# A nanobody against a DUF222 domain-containing protein

Our target is a DUF222 domain-containing protein from Acidimicrobiales: MLSFERRMATAMIGTDDEQVRRDVVAFVDGSLAAMPEVLRFGIASIGIGADAWDRARHLGRPGEAEATLAWIEDHPIGLVRQWARAIRSLVLFAENEMLEASAASSLG

The starting nanobody, numbered sequentially along its chain: EVQLVESGGGLVQAGGSLRLSCAASGSISDSFYIGWYRQAPGKQRVVVASIILFGFPLYSNSVKGRFTISRDNAKNTVYLQMNSLKPEDTAVYYCWLEESPYLNYWGQGTQVTVSS

Co-folded model of the target and the binder:
Amino acid sequence: MLSFERRMATAMIGTDDEQVRRDVVAFVDGSLAAMPEVLRFGIASIGIGADAWDRARHLGRPGEAEATLAWIEDHPIGLVRQWARAIRSLVLFAENEMLEASAASSLG
Amino acid sequence: EVQLVESGGGLVQAGGSLRLSCAASGSISDSFYIGWYRQAPGKQRVVVASIILFGFPLYSNSVKGRFTISRDNAKNTVYLQMNSLKPEDTAVYYCWLEESPYLNYWGQGTQVTVSS
Repeated sequence: MLSFERRMATAMIGTDDEQVRRDVVAFVDGSLAAMPEVLRFGIASIGIGADAWDRARHLGRPGEAEATLAWIEDHPIGLVRQWARAIRSLVLFAENEMLEASAASSLG
Repeated sequence: EVQLVESGGGLVQAGGSLRLSCAASGSISDSFYIGWYRQAPGKQRVVVASIILFGFPLYSNSVKGRFTISRDNAKNTVYLQMNSLKPEDTAVYYCWLEESPYLNYWGQGTQVTVSS
């Protein structure tokens, strides 16, 4: 899992529970690793480009994670927006696995 | 503006199959994120399947290997093929379509009931 992919996935997590956050990141990492190589390469390449663009906007430093996430989600280039939604979908599926466990216990 | 209508739900015995359809009133482009959620009685609505970047399908672990999501852009329709159904798959199934983080559409839902 590339650094930028981790930063954006972490910014998308809706809970402050550290164990759930670690479990979500591990799920996303495993999902990316299990993808066909061509798809994994495409996702990584778009992320590398977006990270480089974000750093260029901030004098070589990464922007604040939540602000960068908002920027890529509203990006004028559709492929960058689709990248963000792909990562968010992986996070969403991971969180739903945790939510289903919580809903069974009624702790929610 | 897009309206979504689900169909294909019903009563089926465990081990059976159903195919859900979601007809859209407008054109579904490849840039739209499309998926299926379900809501079991007394539970929150949870994601079941989605089509993401490059047409790649995602599935929740509870349905992986049993359900197949697909779409037919010519017919403006999204499908969920549900095989090897279990009683725990009993829920109202919702089609959803996301145009942007702030603009998404939901269908009315279709009931799926799996008897043991």

Every structure and binding outcome here comes from prediction, and none from measurement.

## The loops around target Arg85

In this binder, S31A, P101Y and N104S together are predicted to reduce binding sharply. Beforehand, Ser31 in CDR1 only grazes target Gln82, while in CDR3 Pro101 grazes target Glu73 and Asn104 has no steady partner. The variant cannot be docked with confidence, and such light contacts don't explain why. We keep the starting design.

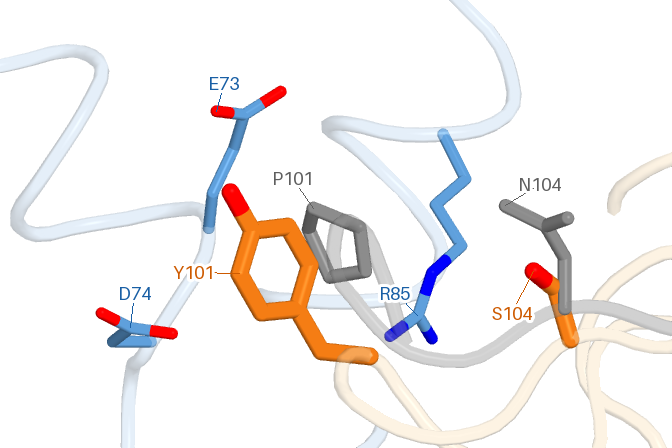
P101Y and N104S, laid onto the earlier pose near target Glu73, Asp74 and Arg85, with old side chains gray, new ones orange and target residues blue. The close-ups each come from a single predicted structure, whose polar contacts are dashed; the text follows the consensus of the predictions, so the two can differ.

For the Y33W, F56H and Y59F variant, predicted binding improves. In CDR1, Tyr33 hydrogen-bonds to the backbone of target Gln82 and Ala86; tryptophan instead lays its broader ring against Arg85, Arg88 and Ser89, hydrogen-bonding to Ser89. In CDR2, His56 keeps target Pro36 and Leu39 but loses Met35, and position 59 still brushes Phe93. Binder Glu98 loses its salt bridge to Arg85. We can't divide the credit, but all three swaps go forward as the current lead.

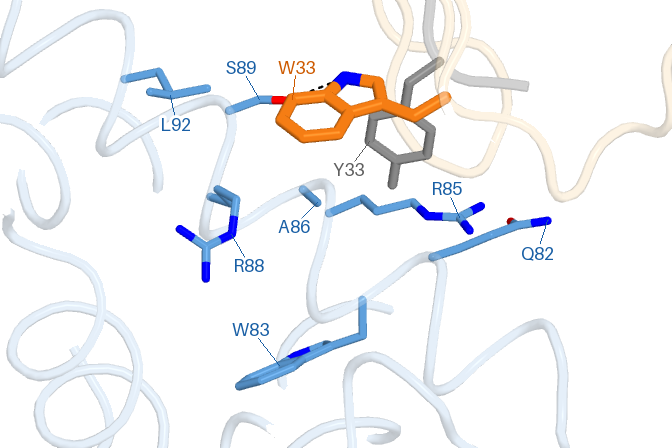
Y33W beside target Gln82, Arg85, Ala86, Arg88 and Ser89.

Modelled binding, given F59M and E99W, stays about level. Met59 skims target Phe93 as phenylalanine does. In CDR3, position 99 trades a backbone hydrogen bond to target Arg85 for packing against Arg81, and binder Glu98 regains its salt bridge. Gains and losses may cancel, and neither swap is kept.

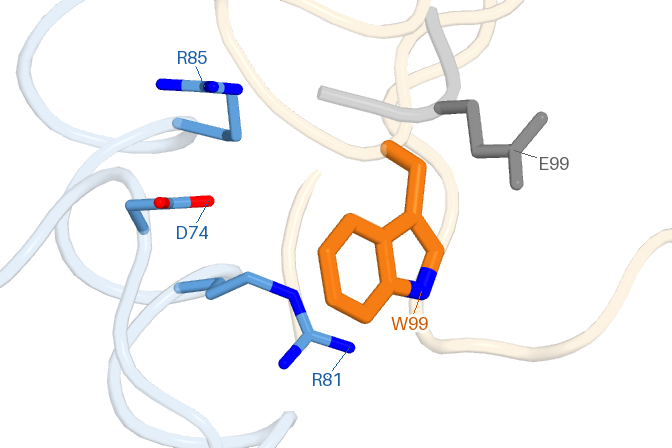
E99W near target Asp74, Arg81 and Arg85.

## CDR2 and the hydrophobic surface

In this binder, H56Y is predicted to leave binding essentially unaltered. The larger ring adds target Met35 to Pro36 and Leu39. Tyrosine suits that nonpolar patch, but the added contact brings no clear benefit, so the current lead retains histidine.

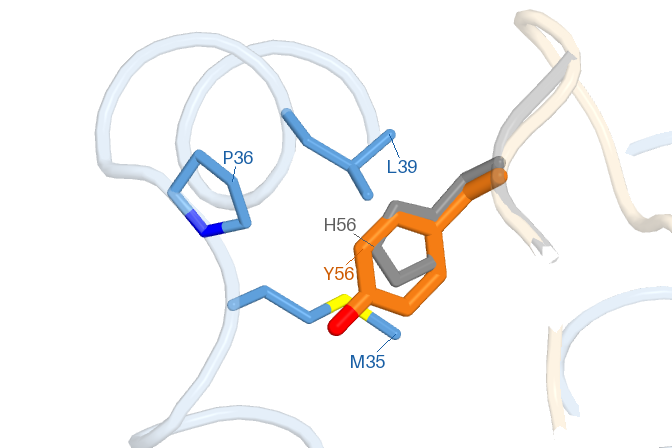
H56Y beside target Met35, Pro36 and Leu39.

For the L58G and F59H variant, predicted binding deteriorates badly. In the current lead, CDR2's Leu58 nestles against target Ser89, Leu90 and Phe93, while Phe59 hardly reaches Phe93. The variant has no reliable docked structure. Glycine removes the leucine side chain entirely, a plausible cause, though histidine may contribute. We drop both.

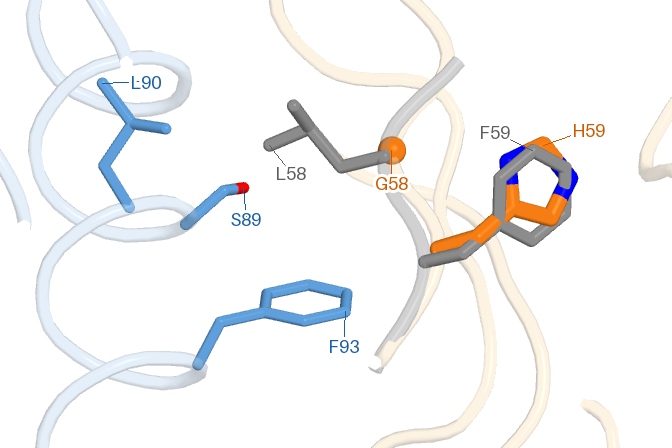
L58G and F59H, laid onto the earlier pose near target Ser89, Leu90 and Phe93.

Computed binding, given F54N and P101I, drops steeply. Before the swaps, CDR2's Phe54 rests on target Leu39 and CDR3's Pro101 on Glu73; afterwards, the binder's placement is uncertain. Polar asparagine is a poor partner for leucine, and losing proline may loosen CDR3. Either could be responsible, and neither stays.

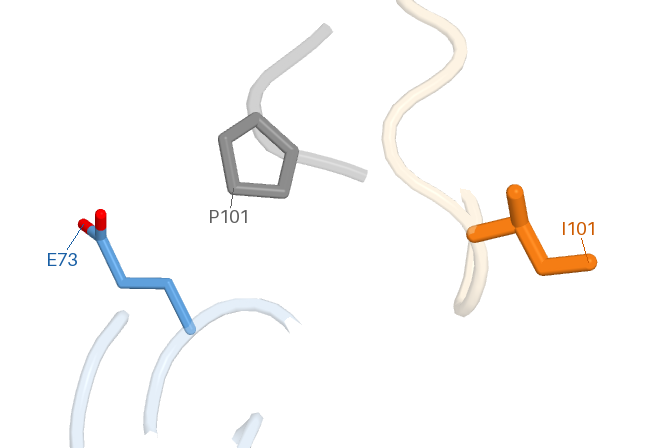
P101I, laid onto the earlier pose beside target Glu73.

In this binder, L58M and F59L are expected to reduce binding greatly. Met58 keeps target Leu90 and Phe93 but loses Ser89, as does the hydrogen bond from binder Trp33. Leu59 remains at the fringe of Phe93. Both swaps stay hydrophobic, which suggests that shape matters here too. The current lead stands.

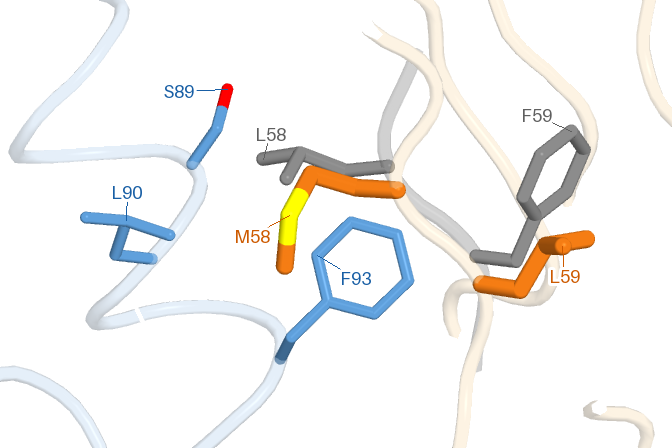
L58M and F59L against target Ser89, Leu90 and Phe93.

For the D30K and H56R variant, predicted binding deteriorates severely. In the current lead, CDR1's Asp30 makes a backbone hydrogen bond to target Gln82, and His56 covers Pro36 and Leu39. No trustworthy complex emerges after the swaps. Arginine may sit poorly on that nonpolar patch, and added positive charge may disagree with the target's nearby arginines. Both are discarded.

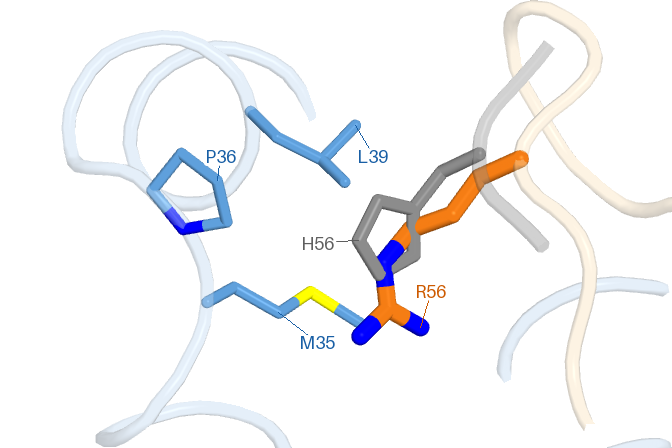
H56R near target Met35, Pro36 and Leu39.

Modelled binding, given L53P, F59Y and E98L, drops a long way. Beforehand, CDR2's Leu53 lies against target Ile43 and Gln82, while Phe59 and Glu98 just brush Phe93 and Arg85, respectively. The variant's docking is uncertain. Tyr59 simply restores the starting residue, so suspicion falls more on proline's constrained backbone or the lost negative charge. None is carried forward.

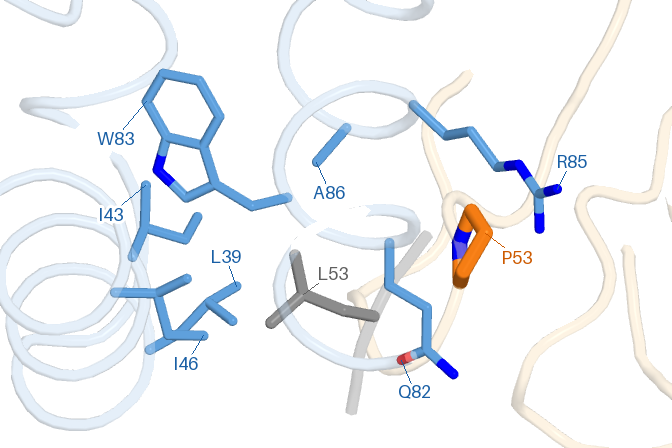
L53P, laid onto the earlier pose among target Leu39, Ile43, Gln82 and Ala86.

In this binder, H56Y with N104G is predicted to boost binding. Tyr56 again adds target Met35, and position 104 has no steady contact before or after. Binder Glu98 recovers its salt bridge to Arg85, although a few other contacts lapse. Since H56Y alone is neutral, the gain seems to need glycine, perhaps through CDR3 flexibility and perhaps together with tyrosine. This becomes the current lead.

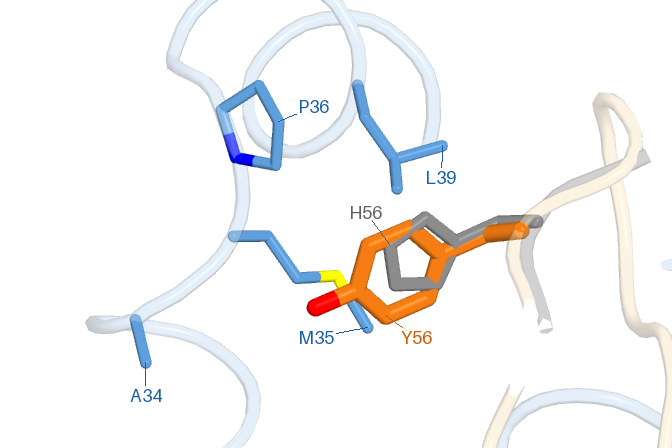
H56Y against target Ala34, Met35, Pro36 and Leu39.

## Along the target helix from Gln82 to Phe93

For the S31Y, L58S and Y102T variant, predicted binding deteriorates markedly. Small, polar Ser58 retains target Phe93 but gives up Ser89 and Leu90. Position 31 loses its faint touch on target Gln82, and CDR3's position 102 its touch on Asp74. The missing leucine packing is the likeliest cause, though it isn't isolated. We keep the current lead.

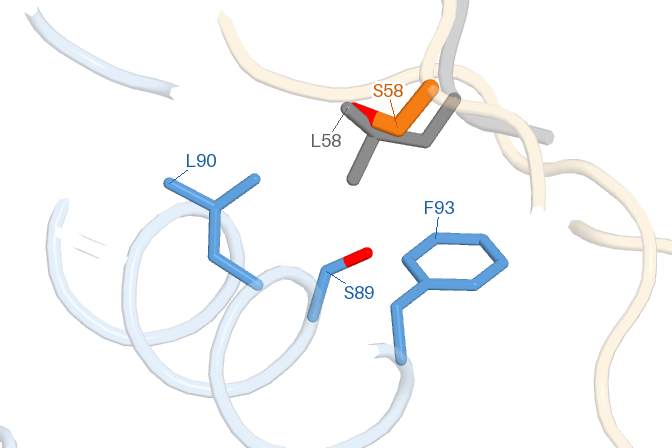
L58S near target Ser89, Leu90 and Phe93.

Computed binding, given L53P alone, drops. Leucine leans on target Gln82, whereas proline meets Arg85 and Ala86, and the whole binder shifts. Binder Trp33 loses Arg85, and Ile52 loses Ala86. Proline probably reshapes CDR2 and displaces its neighbors, so leucine stays.

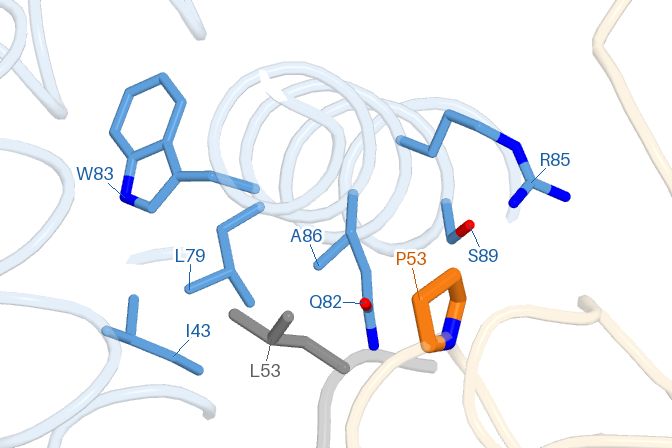
L53P near target Gln82, Arg85 and Ala86.

In this binder, I52V and F59V are predicted to reduce binding heavily. In CDR2, the shorter Val52 contacts target Ser89 instead of Ala86, and Val59 still only skims Phe93. Binder Val47, Phe54 and Leu58 each lose a partner, despite gains elsewhere. Trimming these side chains may unsettle the loop's fit, and we keep neither swap.

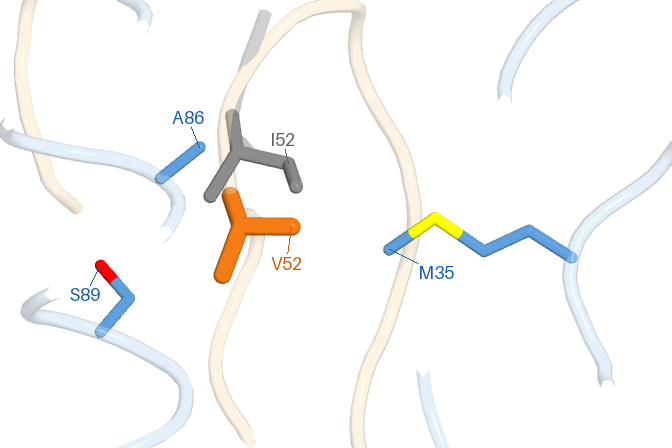
I52V near target Met35, Ala86 and Ser89.

## The aromatic and charged contacts

For the S31G, F54T and Y56I variant, expected binding deteriorates sharply. Phe54 covers target Leu39 and Gly42, but threonine merely grazes Gln82. Ile56 keeps target Leu39 and loses Met35 and Pro36, while Gly31 loses serine's light contact with Gln82. Short, branched side chains apparently cannot cover what the two rings do. The current lead stays.

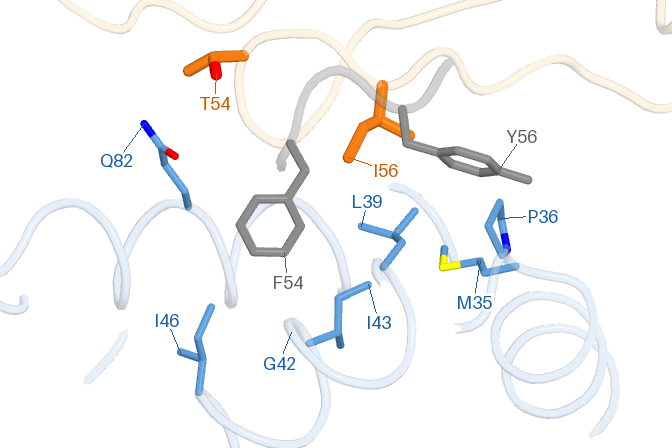
Y56I and F54T near target Met35, Pro36, Leu39, Gly42 and Gln82.

Modelled binding, given E98A, drops steeply. CDR3's Glu98 both packs against target Arg85 and forms a salt bridge with it; alanine hardly reaches it. Binder Trp33 picks up Arg88 and Leu92, without making up the loss. This single swap points to the value of an acidic side chain here, and glutamate stays.

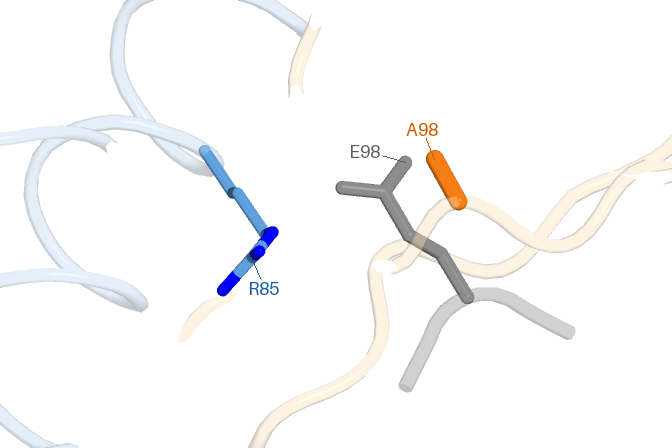
E98A beside target Arg85.

In this binder, Y56G and F59W are predicted to reduce binding drastically. Glycine removes the ring covering target Met35, Pro36 and Leu39, while tryptophan adds bulk at the margin of Phe93. The resulting complex cannot be modelled confidently. Uncovering the nonpolar patch is a reasonable explanation, though crowding is possible too. We discard both.

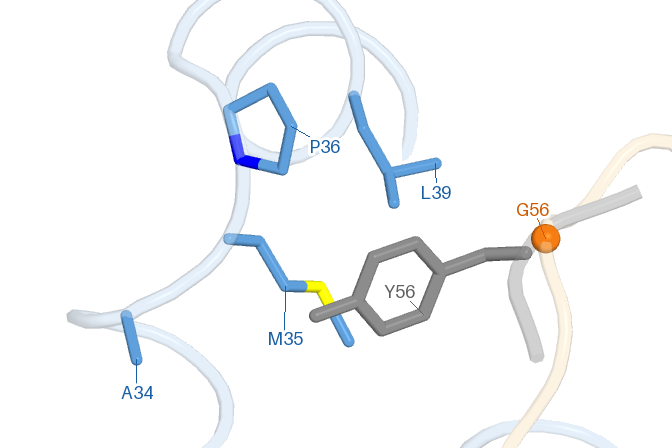
Y56G, laid onto the earlier pose near target Ala34, Met35, Pro36 and Leu39.

For the W33E, L58V and W96Y variant, predicted binding deteriorates. Glu33 keeps tryptophan's packing on target Arg85 and makes a hydrogen bond to Ser89. Val58 holds Leu90 and Phe93 but loses Ser89, and in CDR3, Tyr96 loses the contact Trp96 makes with Arg85. All three side chains shrink, which may loosen the fit. None is kept.

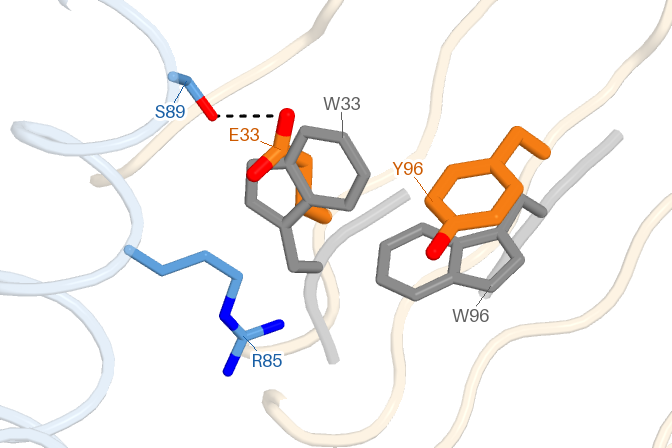
W33E and W96Y near target Arg85 and Ser89.

Computed binding, given G55D, rises. This CDR2 position has no steady target contact as either glycine or aspartate, but neighboring Phe54 gains target Ile43. The effect is therefore probably indirect, perhaps a steadier turn that presents the ring better. We keep the swap.

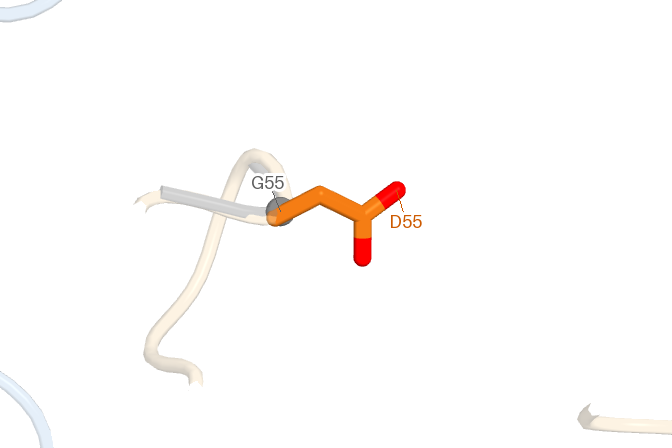
G55D, with no target residue close enough to be drawn.

## The whole interface

That G55D variant is the best overall. It carries Y33W, G55D, F56Y, Y59F and N104G, and is predicted to bind far better than the start, with a confidently modelled interface.

Its sequence is: EVQLVESGGGLVQAGGSLRLSCAASGSISDSFWIGWYRQAPGKQRVVVASIILFDYPLFSNSVKGRFTISRDNAKNTVYLQMNSLKPEDTAVYYCWLEESPYLGYWGQGTQVTVSS

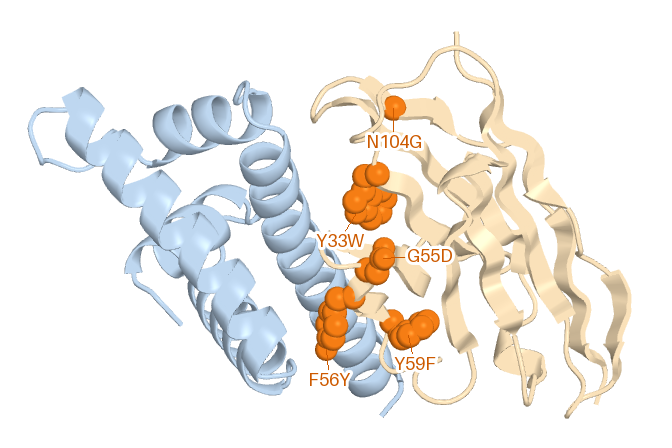
The final complex, with the target pale blue, the binder pale orange and side chains that differ from the start as orange spheres.

So what does this target want? The predictions favor broad hydrophobic coverage from CDR2: an aromatic Phe54 over target Leu39, Gly42, Ile43 and Ile46, and a ring at position 56 over Met35, Pro36 and Leu39. They favor binder Leu58 against target Ser89, Leu90 and Phe93, with Ile52 on Ala86 and Leu53 on Gln82. In the framework, Val47 and Ser50 also contact target Phe93, and Asn61 hydrogen-bonds to Glu97.

Around target Arg85, they favor Trp33, which also hydrogen-bonds to Ser89, and an acidic Glu98, although its salt bridge comes and goes and is not among the final design's main contacts. They also favor Asp55 and, alongside Tyr56, Gly104, neither of which steadily touches the target.

The clearest things to avoid are proline at 53 and alanine at 98, each tested alone. The predictions also disfavor small side chains at 54 and 56, and every replacement tried for Leu58, though that evidence comes from combined swaps.